The target is a bacterial DUF4325 domain-containing protein.

Target sequence: MDEVKKSVYQIVGNPVCVEADDGMKVYAVLKEFLDHNQTVSLSFLNVEMLTSAFLNTAIGLLYKDYPEEIIKRYVKLEDMQPTDAELLKRVVNTAKLYYKDPERMKKSVKAILGEE

Starting nanobody, numbered sequentially along the chain: QVQLVESGGGLVQAGGSLRLSCAASGSTSGINLMGWYRQAPGKQRELVAVILAGFGPFYADSVEGRSTISSDNAKNTVYLQLSSLKPEDTAVYYCNARTDNYDPETGAGDYWGQGTQVTVSS

Co-folded model of the target and the binder:
């Protein structure tokens, strides 16, 4: 099965991926593949700066619209630096709480904000 | 480094409304959270509302339905609209911003404004 490869740099048009609105461009591309049950490989090659604001929409928003097992089955991520991969892990954990478990999000936000 | 400048505090009658503003400057591209805490005399500081960048707002139970947090990304500014104000809303309101390198043990990536007083008279 041939895997379609998409470049974050080419989708955004900028190696500096820090804006939530630019993350929406990536989300829109990924949504097309997920809606058609097609595998996509998303490459972070040539991305020079990456923030959680960008990732929260680019990847995190998928958890609003799709089950986790569907996202993991069809969306593959490549060429991430280790620090960016750790950032993404936090983004995914927050997205799962924010969109799918609002009561647990309430407890987690208080802990994250240092209120407990 | 991030600098936060608050404005919009003051004296207001119960039932009234007030809009707080917080402008962020400096290295703002890594901010993942901005929002408001408050501290009344003799009480611990408590969350009021935050915007999680890319996700959306989150409100404390005490202000749910009576507050709206919004942002103007072009100005790096976050607003807190308070309505139906009660005397128990009287407090110093603090703007907070956190960045992707936030570490609660070292204090890295955690920024606070100096606070703005909100006083609600009966």
């Amino acid at each position: 099965m041939d895997e379609v490869k998409k470049s974050v740099y080419q989708i955004v048009g900028n190696p500096v991926c820090v804006e939530a609105d630019d993350g929406m461009k990536v989300y829109a591309v990924l949504k097309e593949f997920l809606d058609h049950n097609q595998t996509v490989s998303l490459s972070f090659l040539n991305v020079e700066m990456l923030t959680s604001a960008f990732l929260n929409t680019a990847i995190g928003l998928l958890y609003k619209d799709y089950p986790e097992e569907i996202i993991k089955r069809y969306v593959k991520l490549e060429d991430m630096q280790p620090t960016d991969a750790e950032l993404l892990k936090r983004v995914v954990n927050t997205a799962k709480l924010y969109y799918k478990d609002p009561e647990r999000m309430k407890k987690s936000v208080k802990a994250i904000l240092g209120e407990e | 480094q991030v600098q936060l400048v608050e404005s919009g505090g003051g004296l207001v009658q119960a039932g009234g409304s007030l809009r707080l503003s917080c402008a962020a400057s400096g290295s703002t591209s890594g901010i993942n959270l901005m929002g408001w805490y408050r501290q009344a005399p003799g009480k611990q500081r408590e969350l009021v509302a935050v915007i999680l960048a890319g996700f959306g707002p989150f409100y404390a139970d005490s202000v749910e339905g009576r507050s709206t947090i919004s942002s103007d990304n072009a100005k790096n500014t976050v607003y807190l609209q308070l309505s139906s104000l009660k005397p128990e809303d009287t407090a110093v309101y603090y703007c907070n911003a956190r960045t992707d390198n936030y570490d609660p043990e070292t204090g890295a990536g955690d920024y606070w404004g100096q606070g703005t007083q909100v006083t609600v008279s009966s």

The structures and effects described here are computed predictions, plausible but unverified by experiment.

In round 1, the paired substitutions L52→F and G56→N, both in the binder's CDR2, are predicted to compromise affinity severely. In the starting sequence, L52 rests against the target's Y98, and G56 lies at the edge of the same ring. With both replaced, the model cannot place the binder reliably. Each substitution adds bulk near that tyrosine, so crowding is a reasonable inference, but their effects cannot be separated. The starting sequence remains the parent.

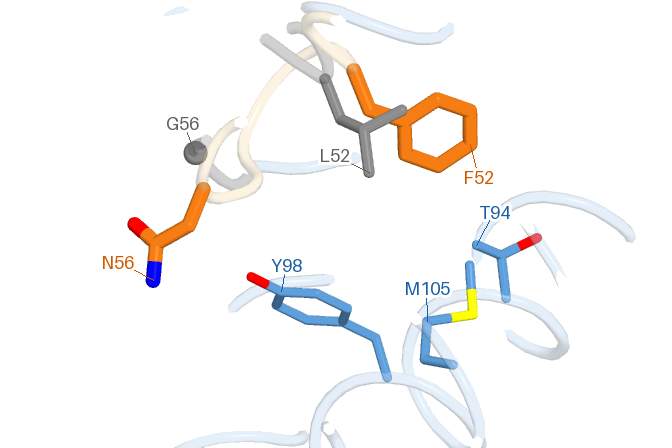
Binder substitutions L52→F and G56→N near target T94, Y98 and M105, with old side chains in gray, new ones in orange and target residues in blue. The close-ups each come from a single predicted structure, whose polar contacts are dashed; the discussion ignores those that don't recur across predictions.

In round 2, when T99→L is introduced into CDR3 of the parent sequence, predicted binding improves. Neither threonine nor leucine makes a persistent contact with the target here. Elsewhere, the binder's N32 gains a hydrogen bond to the target's S52. The larger, nonpolar leucine may alter how the binder's loops settle against one another, although the contacts do not establish a cause. L99 is carried forward.

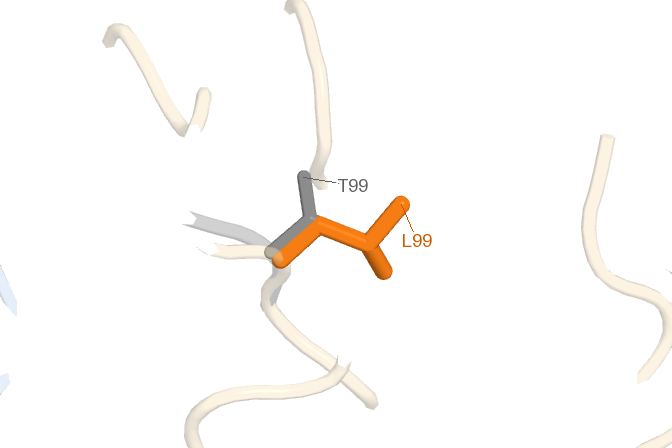
T99→L in the binder, with no target residue near enough to be drawn.

In round 3, there is reason to expect that F55→M, in CDR2, makes binding stronger. The binder's phenylalanine sits among target N56, G60, T94, A95, Y98 and Y99, a largely helical site lined partly by aromatic rings. Methionine keeps these contacts except the one with G60. Its flexible, unbranched side chain is still hydrophobic and may conform to the site more easily than a rigid ring. M55 joins the parent sequence.

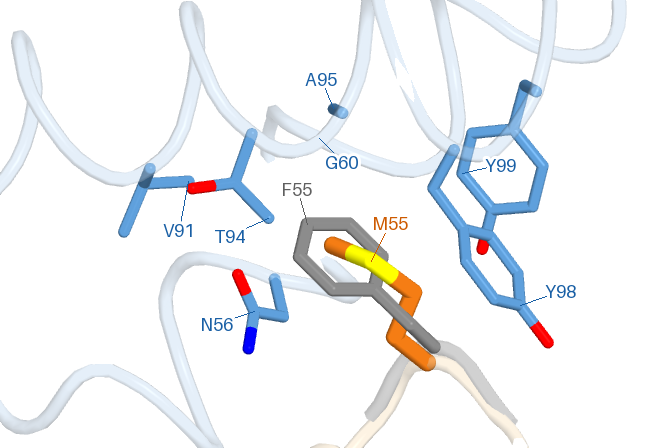
F55→M in the binder, among target N56, G60, T94, A95, Y98 and Y99.

In round 4, M55→A is predicted to be strongly unfavorable. Where the binder's methionine reaches target N56, T94, A95, Y98 and Y99, alanine only grazes T57 and Y99, and the binder adopts a different orientation. A methyl group presumably leaves empty the space that either methionine or phenylalanine can fill, removing an anchor for the loop. M55 is retained.

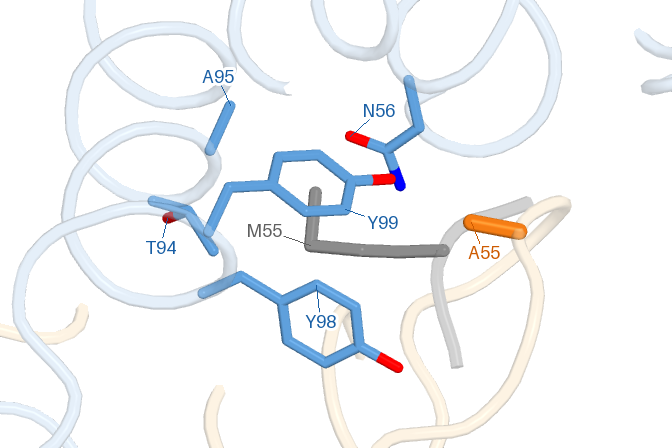
M55→A in the binder, beside target N56, T94, A95, Y98 and Y99.

In round 5, modelled binding after N101→D, in CDR3, deteriorates sharply. The asparagine has no lasting contact with the target, yet the aspartate variant has no dependable bound arrangement, so the contacts offer no explanation. The substitution preserves size while adding a negative charge next to the binder's D100, which might disturb the loop. The parent sequence keeps N101.

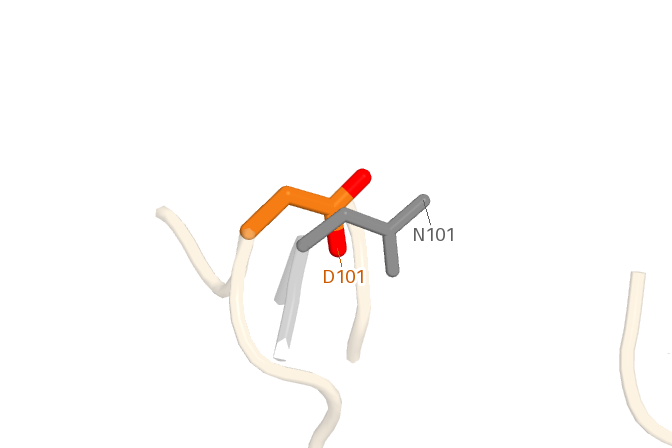
N101→D in the binder, with no target residue within the view.

In round 6, the CDR2 substitutions M55→I and F58→Q together greatly compromise predicted affinity. The binder shifts on the target. Isoleucine keeps the contact with target N56 but meets T57 and L61 in place of T94, A95, Y98 and Y99. Glutamine lies against target Y98, away from the M105, K106 and V109 surface that phenylalanine covers. The binder's P57 and R98 lose their hydrogen bonds to target Y98 and L113, respectively, and its D61 loses a salt bridge to target K106.

New contacts from binder N32, L33 and L52 evidently do not compensate. Isoleucine branches close to the backbone and may fit poorly where methionine extends, while polar glutamine is a poor chemical match for a mostly nonpolar patch. Either could be responsible, and neither is kept.

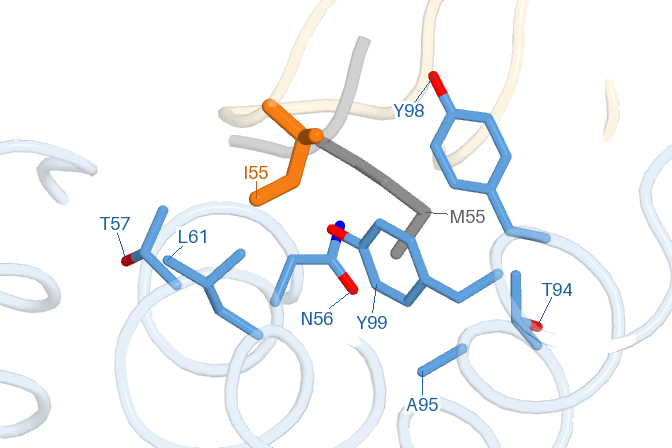
M55→I in the binder, with target N56, T57, L61, T94, A95, Y98 and Y99.

In round 7, when S29→F is introduced into CDR1, predicted binding holds roughly steady. The binder's serine only brushes target V18, M49 and T51, whereas phenylalanine makes fuller contact with this loop surface. A ring suits the nonpolar valine and methionine, but the added contact brings no clear benefit, perhaps because this patch is peripheral. S29 stays in the parent sequence.

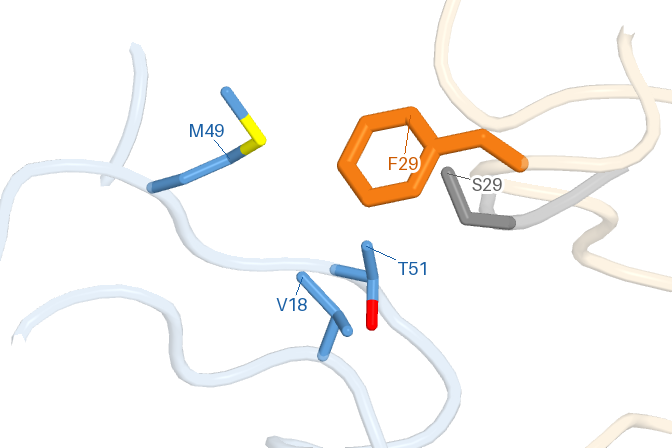
S29→F in the binder, next to target V18, M49 and T51.

In round 8, there is reason to expect that P57→K, in CDR2, makes binding much weaker. The binder's proline forms a backbone hydrogen bond with target Y98, and with lysine the model finds no trustworthy complex. Lysine has the same backbone carbonyl but lacks the ring that restricts proline's conformation. The likely cost is therefore a change in loop shape or rigidity, and P57 is retained.

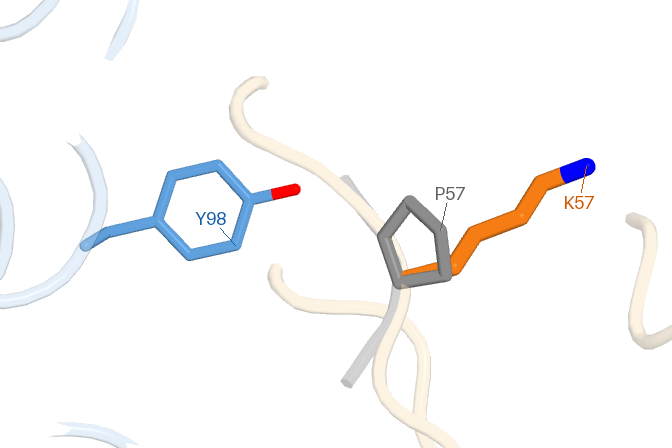
P57→K in the binder, beside target Y98.

In round 9, the combination of N32→Y in CDR1 and G56→Y in CDR2 is predicted to be highly unfavorable. In the parent sequence, N32 touches and hydrogen bonds to target S52, while G56 just reaches target Y98. With tyrosine at both positions, the binder's placement becomes uncertain. Large rings may not fit so close to the target's helices. Replacement of G56 also accompanies the decline in round 1, but neither round isolates it. Both substitutions are discarded.

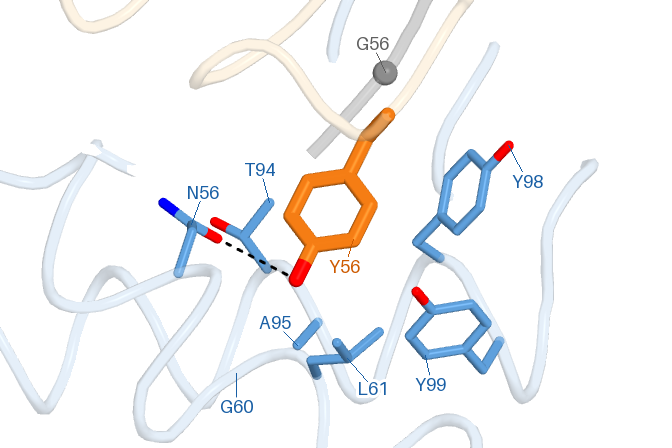
G56→Y in the binder, near target N56, G60, L61, T94, A95, Y98 and Y99.

In round 10, computed binding after P57→M deteriorates steeply. The parent's backbone hydrogen bond from this CDR2 position to target Y98 again gives way to a complex that cannot be modelled with confidence. Because neutral methionine fares like lysine, charge alone is unlikely to explain round 8. Both results fit the inference that proline holds the backbone in a useful shape, and P57 remains.

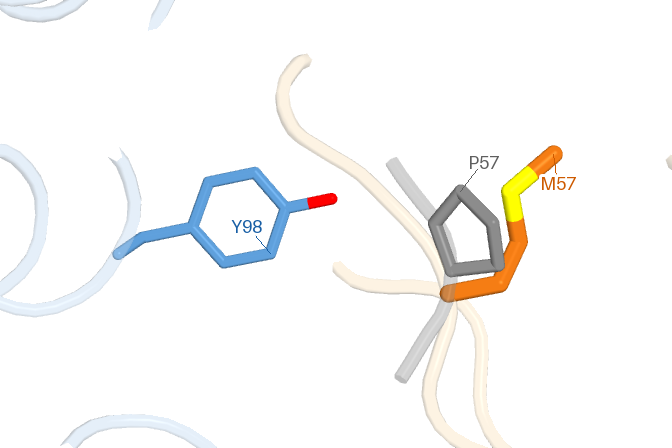
P57→M in the binder, beside target Y98.

In round 11, G30→S in CDR1 and L52→I in CDR2 together boost predicted affinity. The binder's G30 lightly touches target T51, and serine extends this faint contact to M49. At binder position 52, leucine's firm contact with target Y98 becomes a lighter one spread over N56, T94, Y98 and M105. Serine is less flexible than glycine, and isoleucine keeps leucine's size and hydrophobicity in a different shape, so either might refine a loop's fit. The modest contact changes do not show which matters, and both enter the parent sequence.

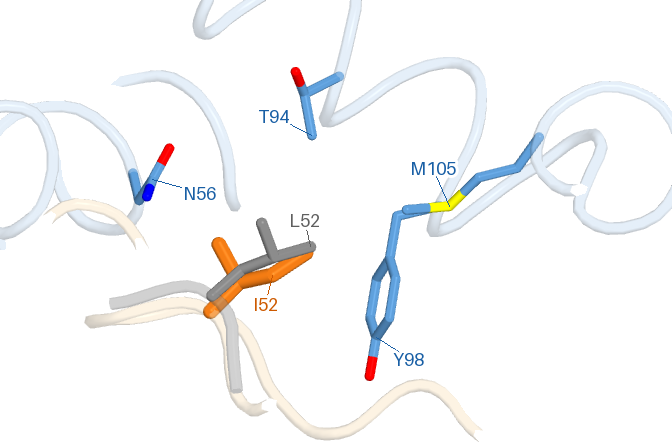
L52→I in the binder, among target N56, T94, Y98 and M105.

In round 12, when A53→G and G54→R are introduced into CDR2, predicted binding declines drastically. The binder's A53 lies against the target's own A53 and makes a backbone hydrogen bond to target N56. Its neighbor G54 sits just within reach of target A20, A53, N56, T57 and Y99. The variant has no reliable placement. Arginine may be too large for such enclosed surroundings, while glycine at position 53 removes a methyl contact and loosens the backbone. Their contributions are unresolved, and the parent sequence is unchanged.

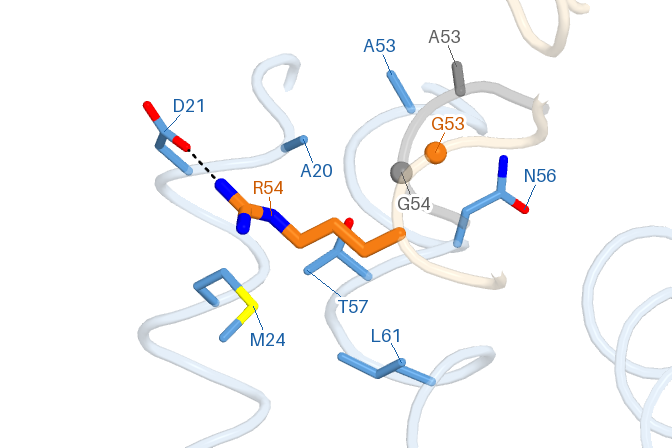
A53→G and G54→R in the binder, near target A20, D21, M24, A53, N56, T57 and L61.

In round 13, there is reason to expect that R98→Y, in CDR3, makes binding far weaker. The binder's arginine lies along target L113 and hydrogen bonds to its backbone at the end of a helix. With tyrosine, no convincing complex emerges. Helix ends of this kind expose carbonyl oxygens that suit a positively charged hydrogen bond donor, a role that a neutral, rigid ring probably cannot reproduce. R98 is retained.

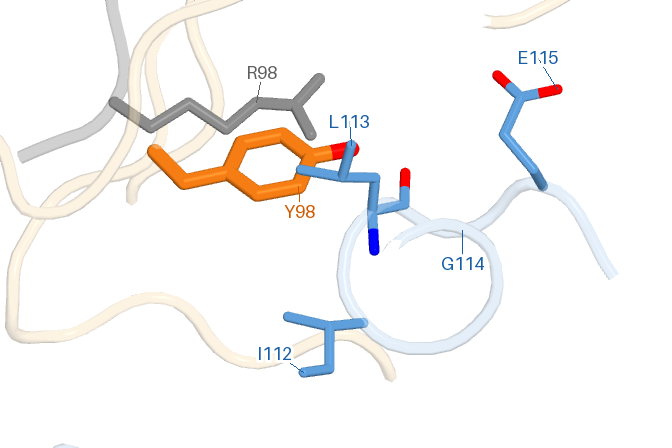
R98→Y in the binder, beside target I112, L113, G114 and E115.

In round 14, L33→R in CDR1 has essentially no predicted effect. The binder's leucine makes a hydrophobic contact with target L113, which arginine only skims, and binder N32 also draws back from close packing with target S52. This position seems more tolerant than its contacts suggest, possibly because arginine can turn its charged end toward solvent. With no advantage to the substitution, L33 stays.

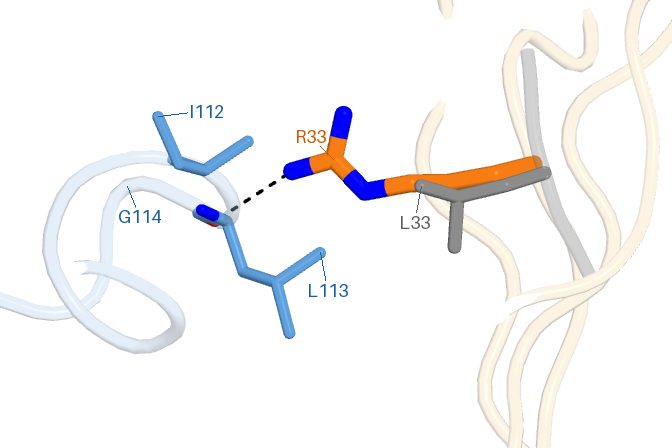
L33→R in the binder, near target I112, L113 and G114.

In round 15, predicted binding after D100→K, in CDR3, deteriorates severely. The binder's aspartate hydrogen bonds to both the side chain and the backbone of target S52, rests against S52 and L87, and uses its own backbone to bond with target R90. The lysine variant cannot be positioned with any certainty. S52 lies at the start of a helix, where free backbone NH groups suit a short, negatively charged acceptor. Lysine is longer, positive and a donor, which plausibly explains the loss. D100 is kept.

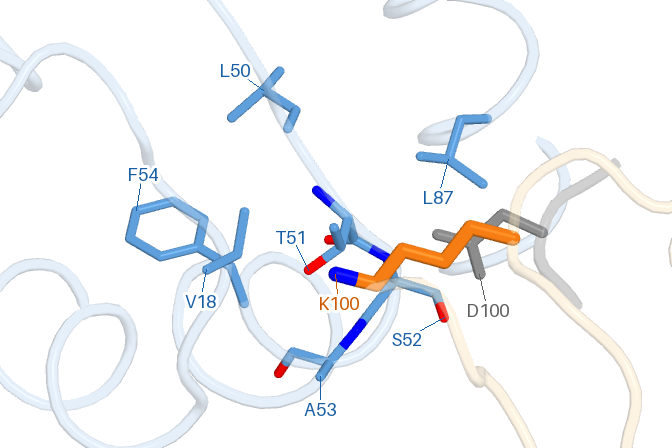
D100→K, with the variant laid onto the parent's bound position, near target T51, S52, A53, F54 and L87.

In round 16, the CDR1 substitution I31→Y compromises predicted affinity. Isoleucine and tyrosine each make only glancing contact with target S52. Elsewhere, binder N32 loses its hydrogen bond to that serine, while binder S30 gains contact with target T51, and framework residues Y37 and L47 meet target V109. The larger ring may rearrange CDR1, although these mixed changes identify no single cause. I31 remains in the parent sequence.

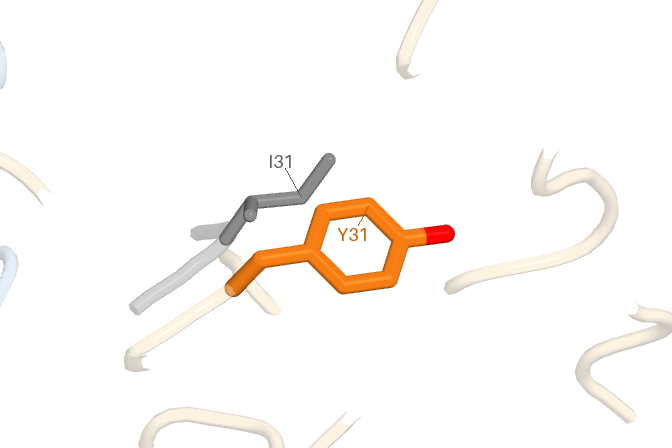
I31→Y in the binder, with no target residue close enough to appear.

In round 17, when R98→N is introduced into CDR3, modelled binding declines sharply. In place of arginine's packing and hydrogen bond with target L113, there is no well-defined complex. Asparagine can donate hydrogen bonds, but it is short and uncharged. Together with round 13, this suggests that neither bulk nor polarity suffices, and that the site favors arginine's combination of reach and positive charge. R98 stays.

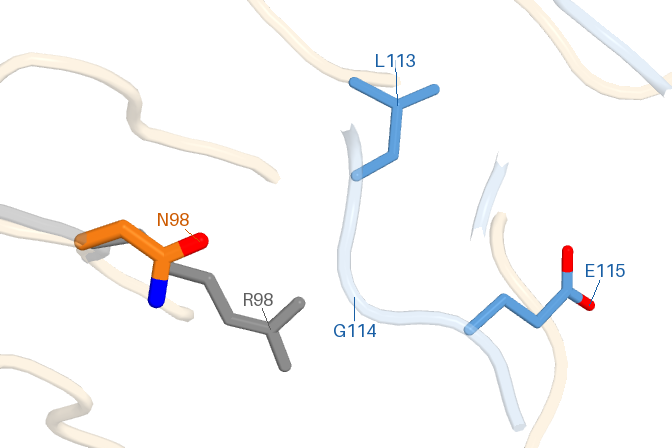
R98→N, with the variant laid onto the parent's bound position, beside target L113, G114 and E115.

In round 18, there is reason to expect that S29→Y, in CDR1, makes binding weaker. The binder's serine is in light contact with target V18, M49 and T51, but tyrosine keeps no consistent contact at all. Binder S30, Y37 and F58 gain contacts with target T51, V109 and Y98, respectively, without offsetting the decline. Since phenylalanine is tolerated in round 7, size alone is an unlikely cause. The hydroxyl may suit this patch poorly, or the parent's intervening substitutions may have changed the setting. S29 is retained.

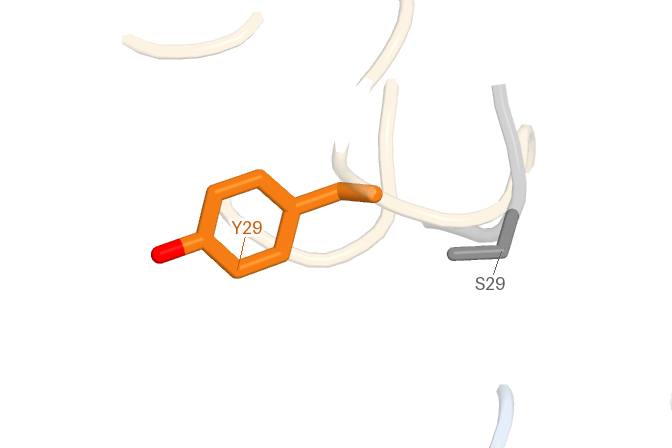
S29→Y, with the parent binder laid onto the variant's bound position and no target residue near enough to be drawn.

In round 19, N32→G in CDR1 is predicted to be favorable. The binder's asparagine packs against target S52 and hydrogen bonds to it, whereas glycine scarcely reaches it. Binder F58 also loses contact with target K106. In exchange, binder I52 settles against target Y98, and binder R98 gains packing and a salt bridge with target E115. Removing the side chain may let the binder seat itself better, consistent with the crowding proposed in round 9. The hydrogen bond at position 32 thus appears dispensable, and G32 is carried forward.

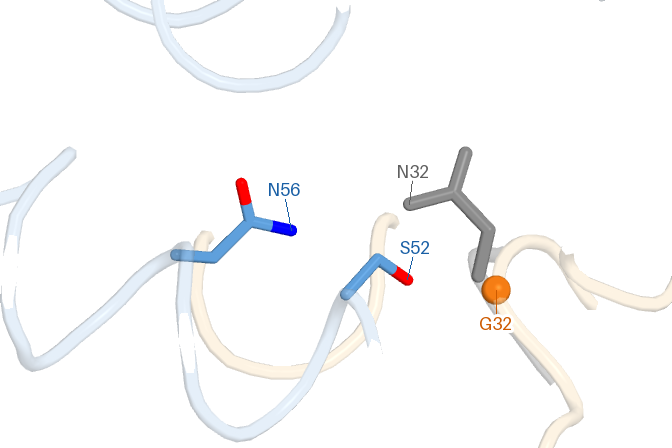
N32→G in the binder, near target S52 and N56.

The best design overall combines G30→S, N32→G, L52→I, F55→M and T99→L. Its interface is modelled with confidence, and its predicted binding is far better than that of the starting nanobody.

Final sequence: QVQLVESGGGLVQAGGSLRLSCAASGSTSSIGLMGWYRQAPGKQRELVAVIIAGMGPFYADSVEGRSTISSDNAKNTVYLQLSSLKPEDTAVYYCNARLDNYDPETGAGDYWGQGTQVTVSS

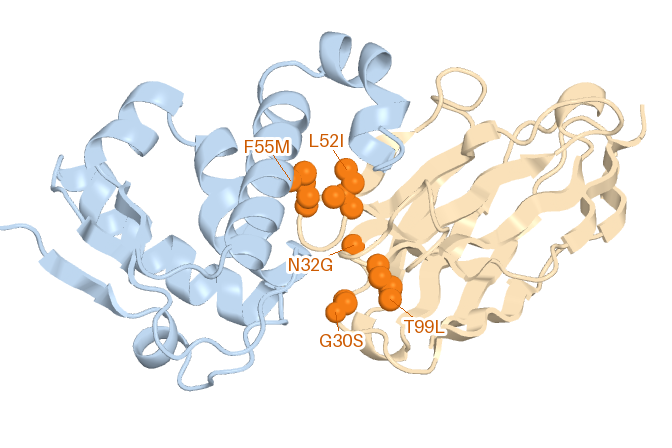
The whole final complex, with the target in pale blue, the binder in pale orange and side chains that differ from the start as orange spheres.

For this target, the predictions favor an interface anchored by CDR2 and CDR3. In CDR2, they favor a long, flexible, hydrophobic side chain at position 55, with methionine the best of those tried, to fill the site formed by target N56, T94, A95, Y98 and Y99. Proline at 57 presents the backbone to target Y98. The preferred loop also has isoleucine at 52, small residues at 53, 54 and 56, and phenylalanine at 58 against target M105 and V109, although these positions are tested only in pairs.

In CDR3, the predictions favor aspartate at 100 to hydrogen bond with target S52, and arginine at 98 to engage the target's L113 backbone and E115. Leucine at 99 and asparagine at 101 are preferred despite lacking persistent target contacts. Around this core, binder L33 and L47 cover target L113, binder D61 and E64 pair with target K106, and binder Y102 and P104 rest against target E115.

In CDR1, glycine is favored at 32, while phenylalanine at 29 and arginine at 33 are tolerated without gain. The predictions argue against tyrosine at 29 or 31, alanine at 55, a negative charge at 101, and replacing P57, R98 or D100. They also counsel caution with added bulk in the closely fitted CDR2 loop, where the favored substitutions adjust side-chain shape without increasing size.